Mutating a nanobody against a SnoaL-like protein

The surface this nanobody covers is built from helices, strands and loops, with aromatic and aliphatic side chains lying among polar and acidic ones. It belongs to the target, a SnoaL-like domain-containing protein from Gammaproteobacteria.

Target sequence: MQKDTCVAQVLEAARVLVAAFARTDTEAYFAAFSEDASFIFHTWPQPLLSRAAYREVWEGWLRDDGFEVLECQSSNTFVSLQGEDVAIFTHDVATRLRIQGEESLSHERETIVFRREPQQGRWLAVHEHLSPAPAP

Starting nanobody sequence: QVQLQESGGGLVQAGGSLRLSCAASGSGFRFDIMGWYRQAPGKQRELVAHSTSDGSTYYADSVKGRFTISRDNAKNTVYLQMNSLKPEDTAVYYCNAFKWGPPHTALDYWGQGTQVTVSS

Backbone model:
Amino acid sequence: MQKDTCVAQVLEAARVLVAAFARTDTEAYFAAFSEDASFIFHTWPQPLLSRAAYREVWEGWLRDDGFEVLECQSSNTFVSLQGEDVAIFTHDVATRLRIQGEESLSHERETIVFRREPQQGRWLAVHEHLSPAPAP
Amino acid sequence: QVQLQESGGGLVQAGGSLRLSCAASGSGFRFDIMGWYRQAPGKQRELVAHSTSDGSTYYADSVKGRFTISRDNAKNTVYLQMNSLKPEDTAVYYCNAFKWGPPHTALDYWGQGTQVTVSS
């Protein structure tokens, strides 16, 4: 029971996170991460080492650069449970977005590490690693 | 839409010089990194040199001391001065321009390439 339930919970947490990103919904998106989450994006020059650090640059992109996610589609999802409280989620992601007046379409592989909160049992993302998909 | 246009390639004798130019058009922004790659027949594309918007530069070991990269941020243009050219510098030279951005952004642009041929 616990393995199948944990996988389903992690898949739902990932779905909620991706949907919030796809809508450019700042409050819902950042609610999916722990305060101590860290982020490695090949599109940004340094790691972002807290939720607050990532939120700061995200709000800058919204304010100054016309940032908007137009579509974000997740496929080939996989969950690897690491005990009862940690899960590694991976997927392929196709994203269409606008920034600085330009639309872009990307194809990437993404790892999201989820951790279950001890009191509430809610799964939060604690680490995200984004890399390019292999060239077509 | 962003376009990169290279110019300045051609045929030159060993020991000679060429200056490549690459002008970016169609963007409402300045690129964070502009640079040059090259690809010889049957070989993989390799980084030759790049320049960041803050003025930092990088050169491949094979070209250090012979090539100089510079950029004109006002014109969104990058240049490669190639001196003391050798036959092994023969390749198609590609301009590349890159902008840092949000996750899932693809602001990585390439020119069509310009042929440089160094004869002995």

Residues are numbered sequentially along each chain, without an antibody numbering scheme. The starting binder meets the target mainly through CDR3, with some contact from CDR1. Each design is made from, and compared with, the best one so far, called the reference. All structures and binding effects here are computed rather than measured, and they may be mistaken.

Problem: Explain what G101P/H104R does to the nanobody's binding.

Solution: It is predicted to impair binding severely. In the reference, the backbone of CDR3 residue G101 hydrogen-bonds to target T43. Binder H104 lies against target F21, V93, T95 and L130 and hydrogen-bonds to S106 and E108. The variant cannot be placed reliably on the target. Proline removes a backbone NH and arginine is longer than histidine, so either could disturb the fit.

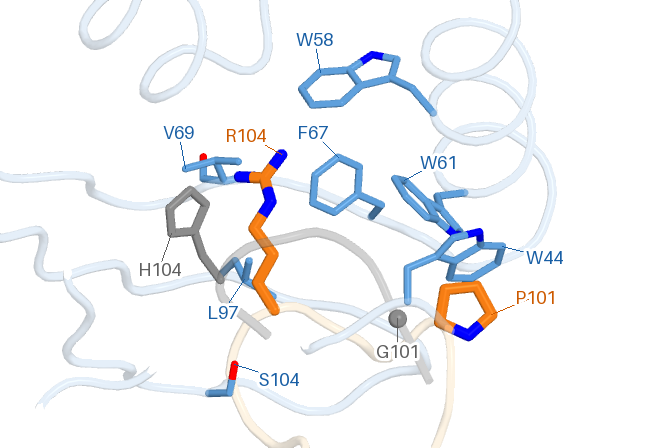
G101P/H104R laid onto the reference pose, with old side chains in gray, new ones in orange and target residues, including W44, W61 and F67, in blue. Each close-up shows one of several predicted models, with close polar atoms joined by dashes; a bond that most other predictions lack is treated as absent in the text.

Problem: With G26M/F29Y/H104R/T105S, is binding to the target tightened or loosened?

Solution: Greatly loosened, by the look of the prediction. In the reference CDR1, F29 rests on target Q100 and E102, and G26 grazes that glutamate. The variant has no dependable pose to compare. H104R is a suspect because it recurs, but it is not tested alone.

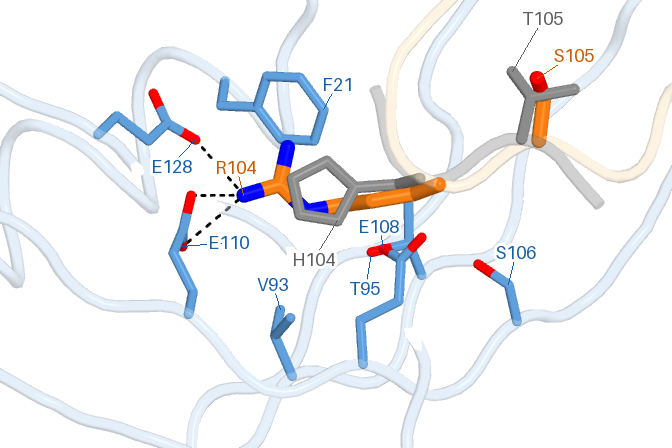
H104R and T105S, with target F21, T95, S106 and E108.

Problem: Does W100R/G101A/T105V/A106K confer improved recognition of the target?

Solution: No, predicted recognition worsens sharply. Binder W100 originally covers the target loop at T43, W44 and P45, while binder A106 sits against target S106. No convincing complex emerges. Long, charged side chains may suit neither site, and alanine may crowd the loop where glycine fits.

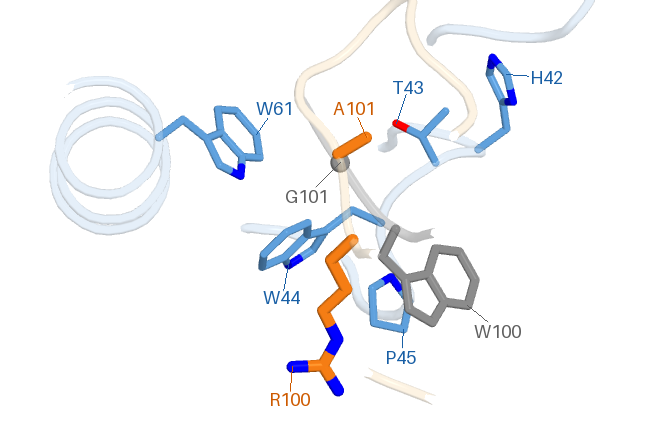
W100R and G101A, with target T43, W44 and P45.

Problem: Evaluate how F29L/W100S/L107F/Y109L affects this binder compared with the reference.

Solution: It is expected to underperform the reference. Binder L29 keeps the contacts with target Q100 and E102, and binder F107 reaches beyond target I99 to E102 and S104. Binder S100, however, retains only target W44, and binder L109 loses a faint touch on target E102. Losing the broad tryptophan ring plausibly costs more than the phenylalanine adds.

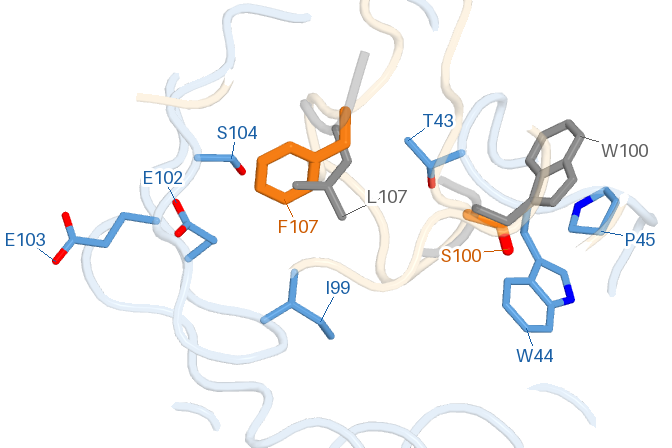
W100S and L107F, with target T43, W44, P45, I99 and E102.

Problem: Could T105H give the binder a tighter hold on the target?

Solution: No, the modelled hold is looser. Binder T105 only brushes target T43, L97, I99 and S104, whereas histidine presses on L97, I99 and S104 and hydrogen-bonds to the serine. Its CDR3 neighbours gain contacts too. Yet binder A106 loses its backbone hydrogen bond to target S104, and binder F29 leaves target E102. These losses may outweigh the gains, though the contacts alone do not settle it.

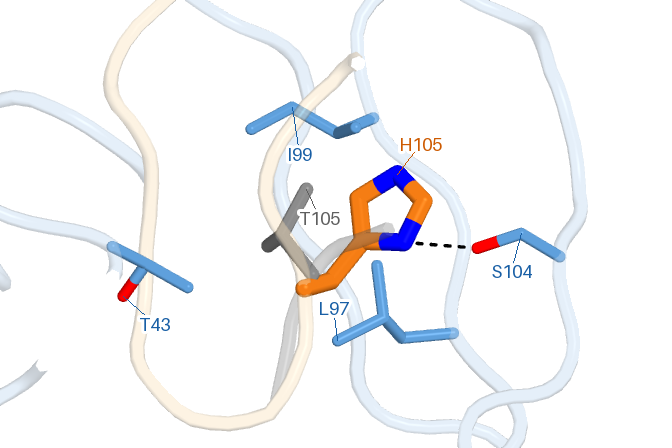
T105H, with target T43, L97, I99 and S104.

Problem: Is the G101L/Y109L variant a poorer binder of the target than the reference?

Solution: Yes, it is predicted to be far poorer, and its placement is uncertain. Binder Y109 hardly reaches target E102 in the reference, while binder G101 pairs backbone to backbone with target T43. G101L is the likelier culprit, since a bulky side chain could obstruct so close an approach.

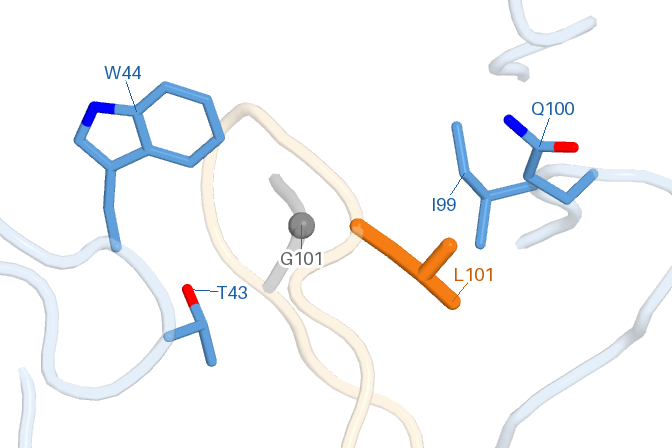
G101L laid onto the reference pose, with target T43, W44, I99 and Q100.

Problem: Explain what G101V/P102H/H104Y/T105S does to binding.

Solution: It greatly impairs computed binding. In the reference, binder P102 nestles against target W61, F67 and I99, a hydrophobic patch suited to its compact ring. This design enlarges that residue along with binder positions 101 and 104, and yields no trustworthy pose. Crowding is a reasonable guess, although no single mutation can be blamed.

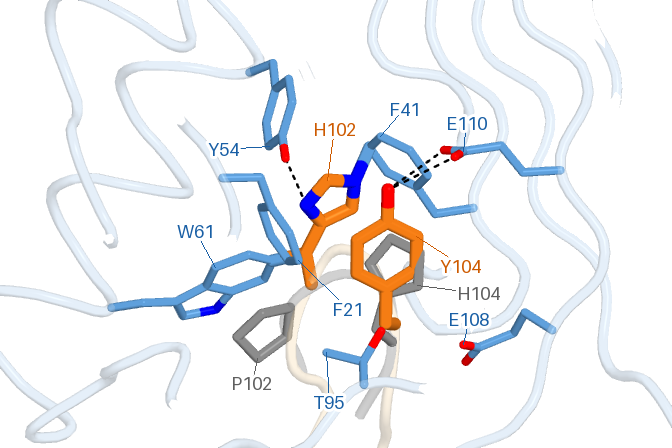
H104Y and P102H, with target F21, F41, Y54, W61 and E108.

Problem: With S27L/Y58K/H104G/T105L, is binding tightened or loosened?

Solution: Tightened, according to the prediction. Binder G104 gives up the histidine's packing but hydrogen-bonds to target S106 and E108 through its backbone. Binder P103 now reaches target F21, while binder L107 loses target I99. Glycine may let the loop tip settle more comfortably.

Elsewhere in the binder, L105 touches as lightly as threonine does, and neither L27 in CDR1 nor K58 in CDR2 makes a lasting contact. The credit cannot be divided, and all four mutations pass into the new reference.

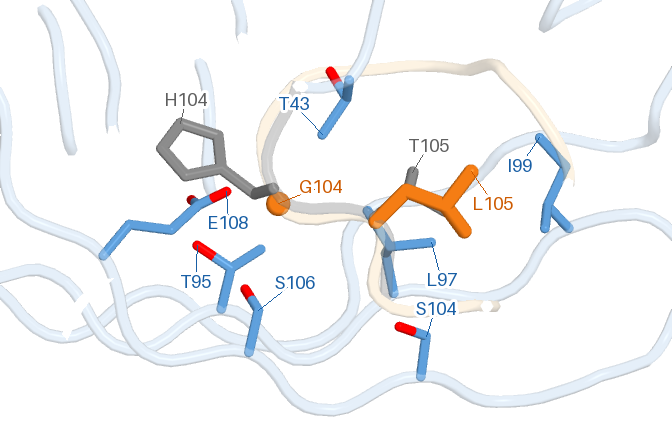
H104G and T105L, with target T95, L97, S106 and E108.

Problem: Does G104L confer improved recognition of the target?

Solution: No, modelled recognition becomes much worse. The reference holds the backbone of binder G104 against target S106 and E108, and with leucine no reliable arrangement is found. Histidine is accommodated here in the starting design, so size alone is an incomplete explanation. Leucine's branched, nonpolar side chain may fit badly beside these polar partners.

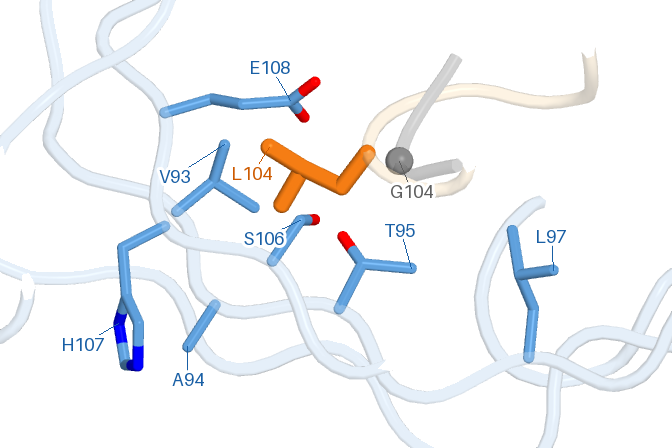
G104L laid onto the reference pose, with target V93, T95, S106 and E108.

Problem: Evaluate P102A/G104R/L105V/Y109H against the reference.

Solution: It is expected to underperform by a wide margin. Alanine removes the binder's proline ring from target W61, F67 and I99, and arginine replaces the glycine beside target E108. With no credible pose, the cause stays open, but a nearby acid is evidently no guarantee that a positive charge will help.

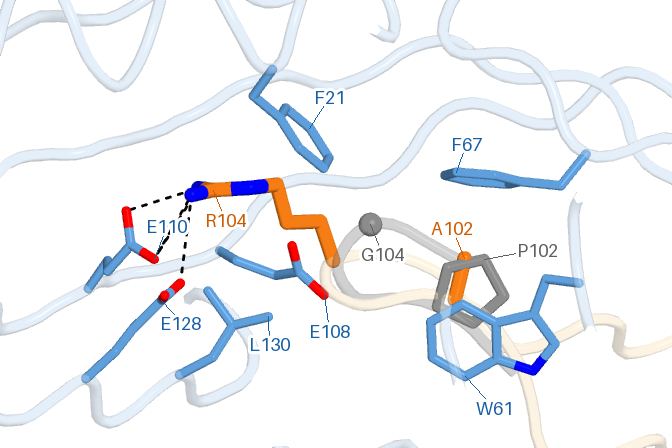
G104R and P102A, with target F21, W61, F67 and E108.

Problem: Could P102M give the binder a tighter hold?

Solution: No, a far looser hold is predicted. Binder P102 combines a backbone hydrogen bond to target T43 with packing against W61, F67 and I99. Methionine is also hydrophobic, yet the variant finds no well-defined position. This suggests that proline's shape and its restraint on the backbone matter as well as its greasiness.

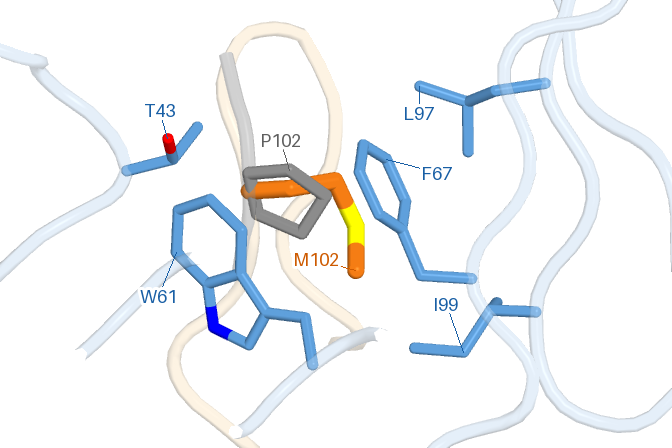
P102M, with target T43, W61, F67 and I99.

Problem: Is the R30W/G101L/P102G/Y109L variant a poorer binder than the reference?

Solution: Yes, a much poorer one as computed. In the reference, CDR1 residue R30 forms a salt bridge with target D65 and a backbone hydrogen bond to target Q100, and tryptophan keeps neither. Binder L101 trades hydrogen bonding with target T43 for packing on I99. Binder G102 still bonds to target T43 but loses the proline's hydrophobic contacts. The nanobody shifts, and new contacts, such as binder F98 on target W44, apparently fail to compensate.

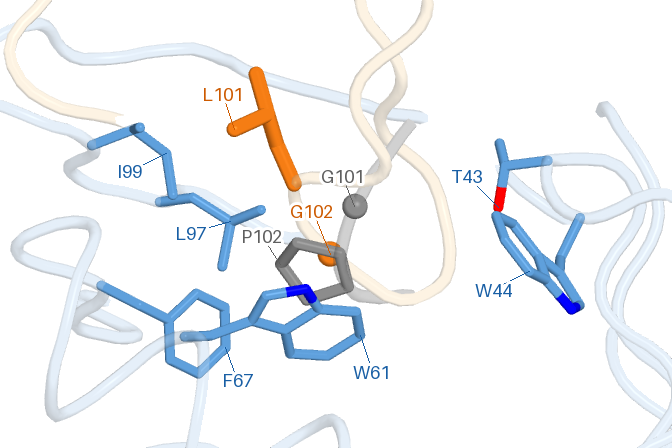
P102G and G101L, with target T43, W61, F67 and I99.

Problem: Explain what P103L/G104M does to binding.

Solution: It strongly impairs predicted binding. Binder P103 sits among the aromatic rings of target F21, F41, Y54 and W61 in the reference, next to the hydrogen-bonded binder G104. The variant gives no clear complex. Larger, flexible side chains could overfill this site or reshape the turn.

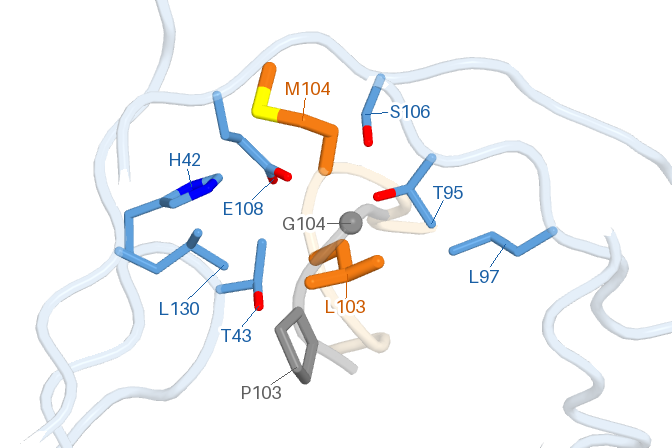
P103L and G104M, with target T43, T95, S106 and E108.

Problem: With L105D, is binding to the target tightened or loosened?

Solution: Tightened, as modelled. Leucine only skims target T43, L97, I99 and S104, whereas aspartate settles against L97. Binder V2, in the framework, gains a backbone hydrogen bond to target E102, and binder L107 meets target T43, while binder A106 loses its contacts with target S104 and S106. Aspartate forms no salt bridge, so the contacts do not readily explain the gain. L105D is carried into the reference.

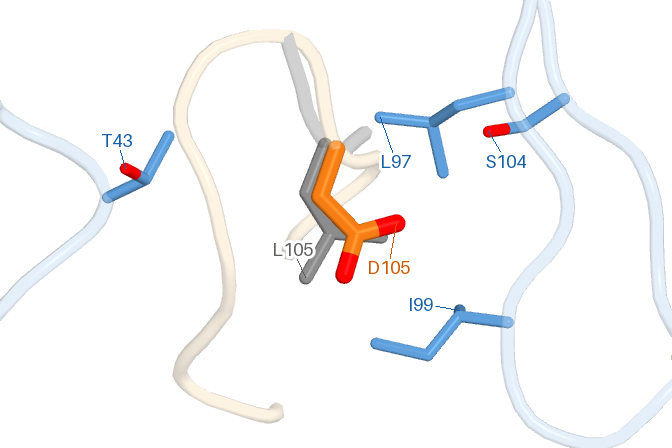
L105D, with target T43, L97, I99 and S104.

Problem: Does G26D/L107I confer improved recognition of the target?

Solution: Yes, predicted recognition improves. Binder I107 keeps leucine's contact with target T43 but drops H42. Binder D26 brings a negative charge near target E102, which would ordinarily repel it, and binder V2 loses its hydrogen bond to that glutamate. These contacts do not account for the improvement, and neither mutation is tested alone. Both are kept.

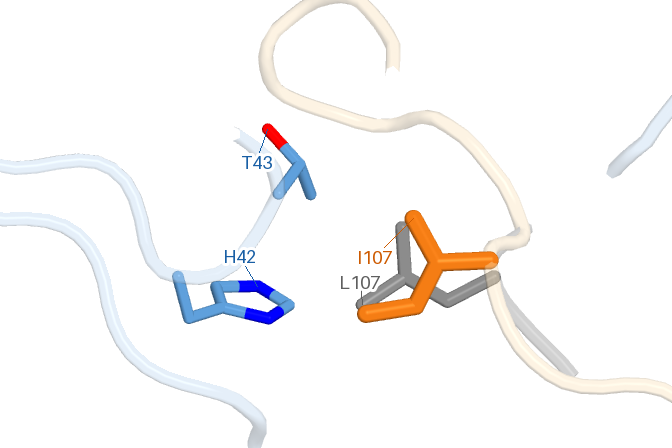
L107I, with target H42 and T43.

The best design overall is G26D/S27L/Y58K/H104G/T105D/L107I relative to the start, and it is predicted to bind far better, with a confidently modelled interface.

Final sequence: QVQLQESGGGLVQAGGSLRLSCAASDLGFRFDIMGWYRQAPGKQRELVAHSTSDGSTKYADSVKGRFTISRDNAKNTVYLQMNSLKPEDTAVYYCNAFKWGPPGDAIDYWGQGTQVTVSS

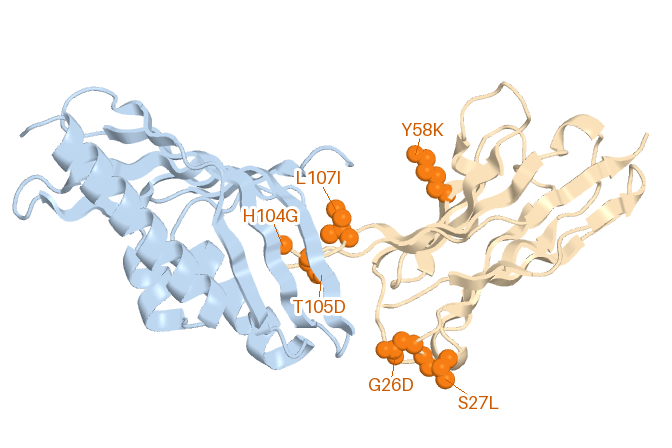
The whole final complex, with the target in pale blue, the binder in pale orange and the side chains that differ from the start as orange spheres.

Against this target, the predictions favor a CDR3 with a broad aromatic residue followed by a compact turn of glycines and prolines. Binder W100 covers target T43, W44 and P45, and binder G101 pairs with the backbone of target T43. Binder P102 and P103 fit the hydrophobic surface of target F21, F41, W61, F67 and I99, and binder G104 offers its backbone to target S106 and E108.

Around that core, the predictions favor aspartate over leucine at binder position 105. They also favor binder D26 and I107, though only as a pair. CDR1 supports the interface through F29 on target Q100 and E102, and through the positive charge of its R30 beside target D65.

The binder changes to avoid most clearly are P102M, G104L and T105H, each of which lowers predicted binding on its own. Designs that replace W100, G101 or P103, or put arginine, tyrosine or methionine at position 104, also fare poorly, although always alongside other mutations.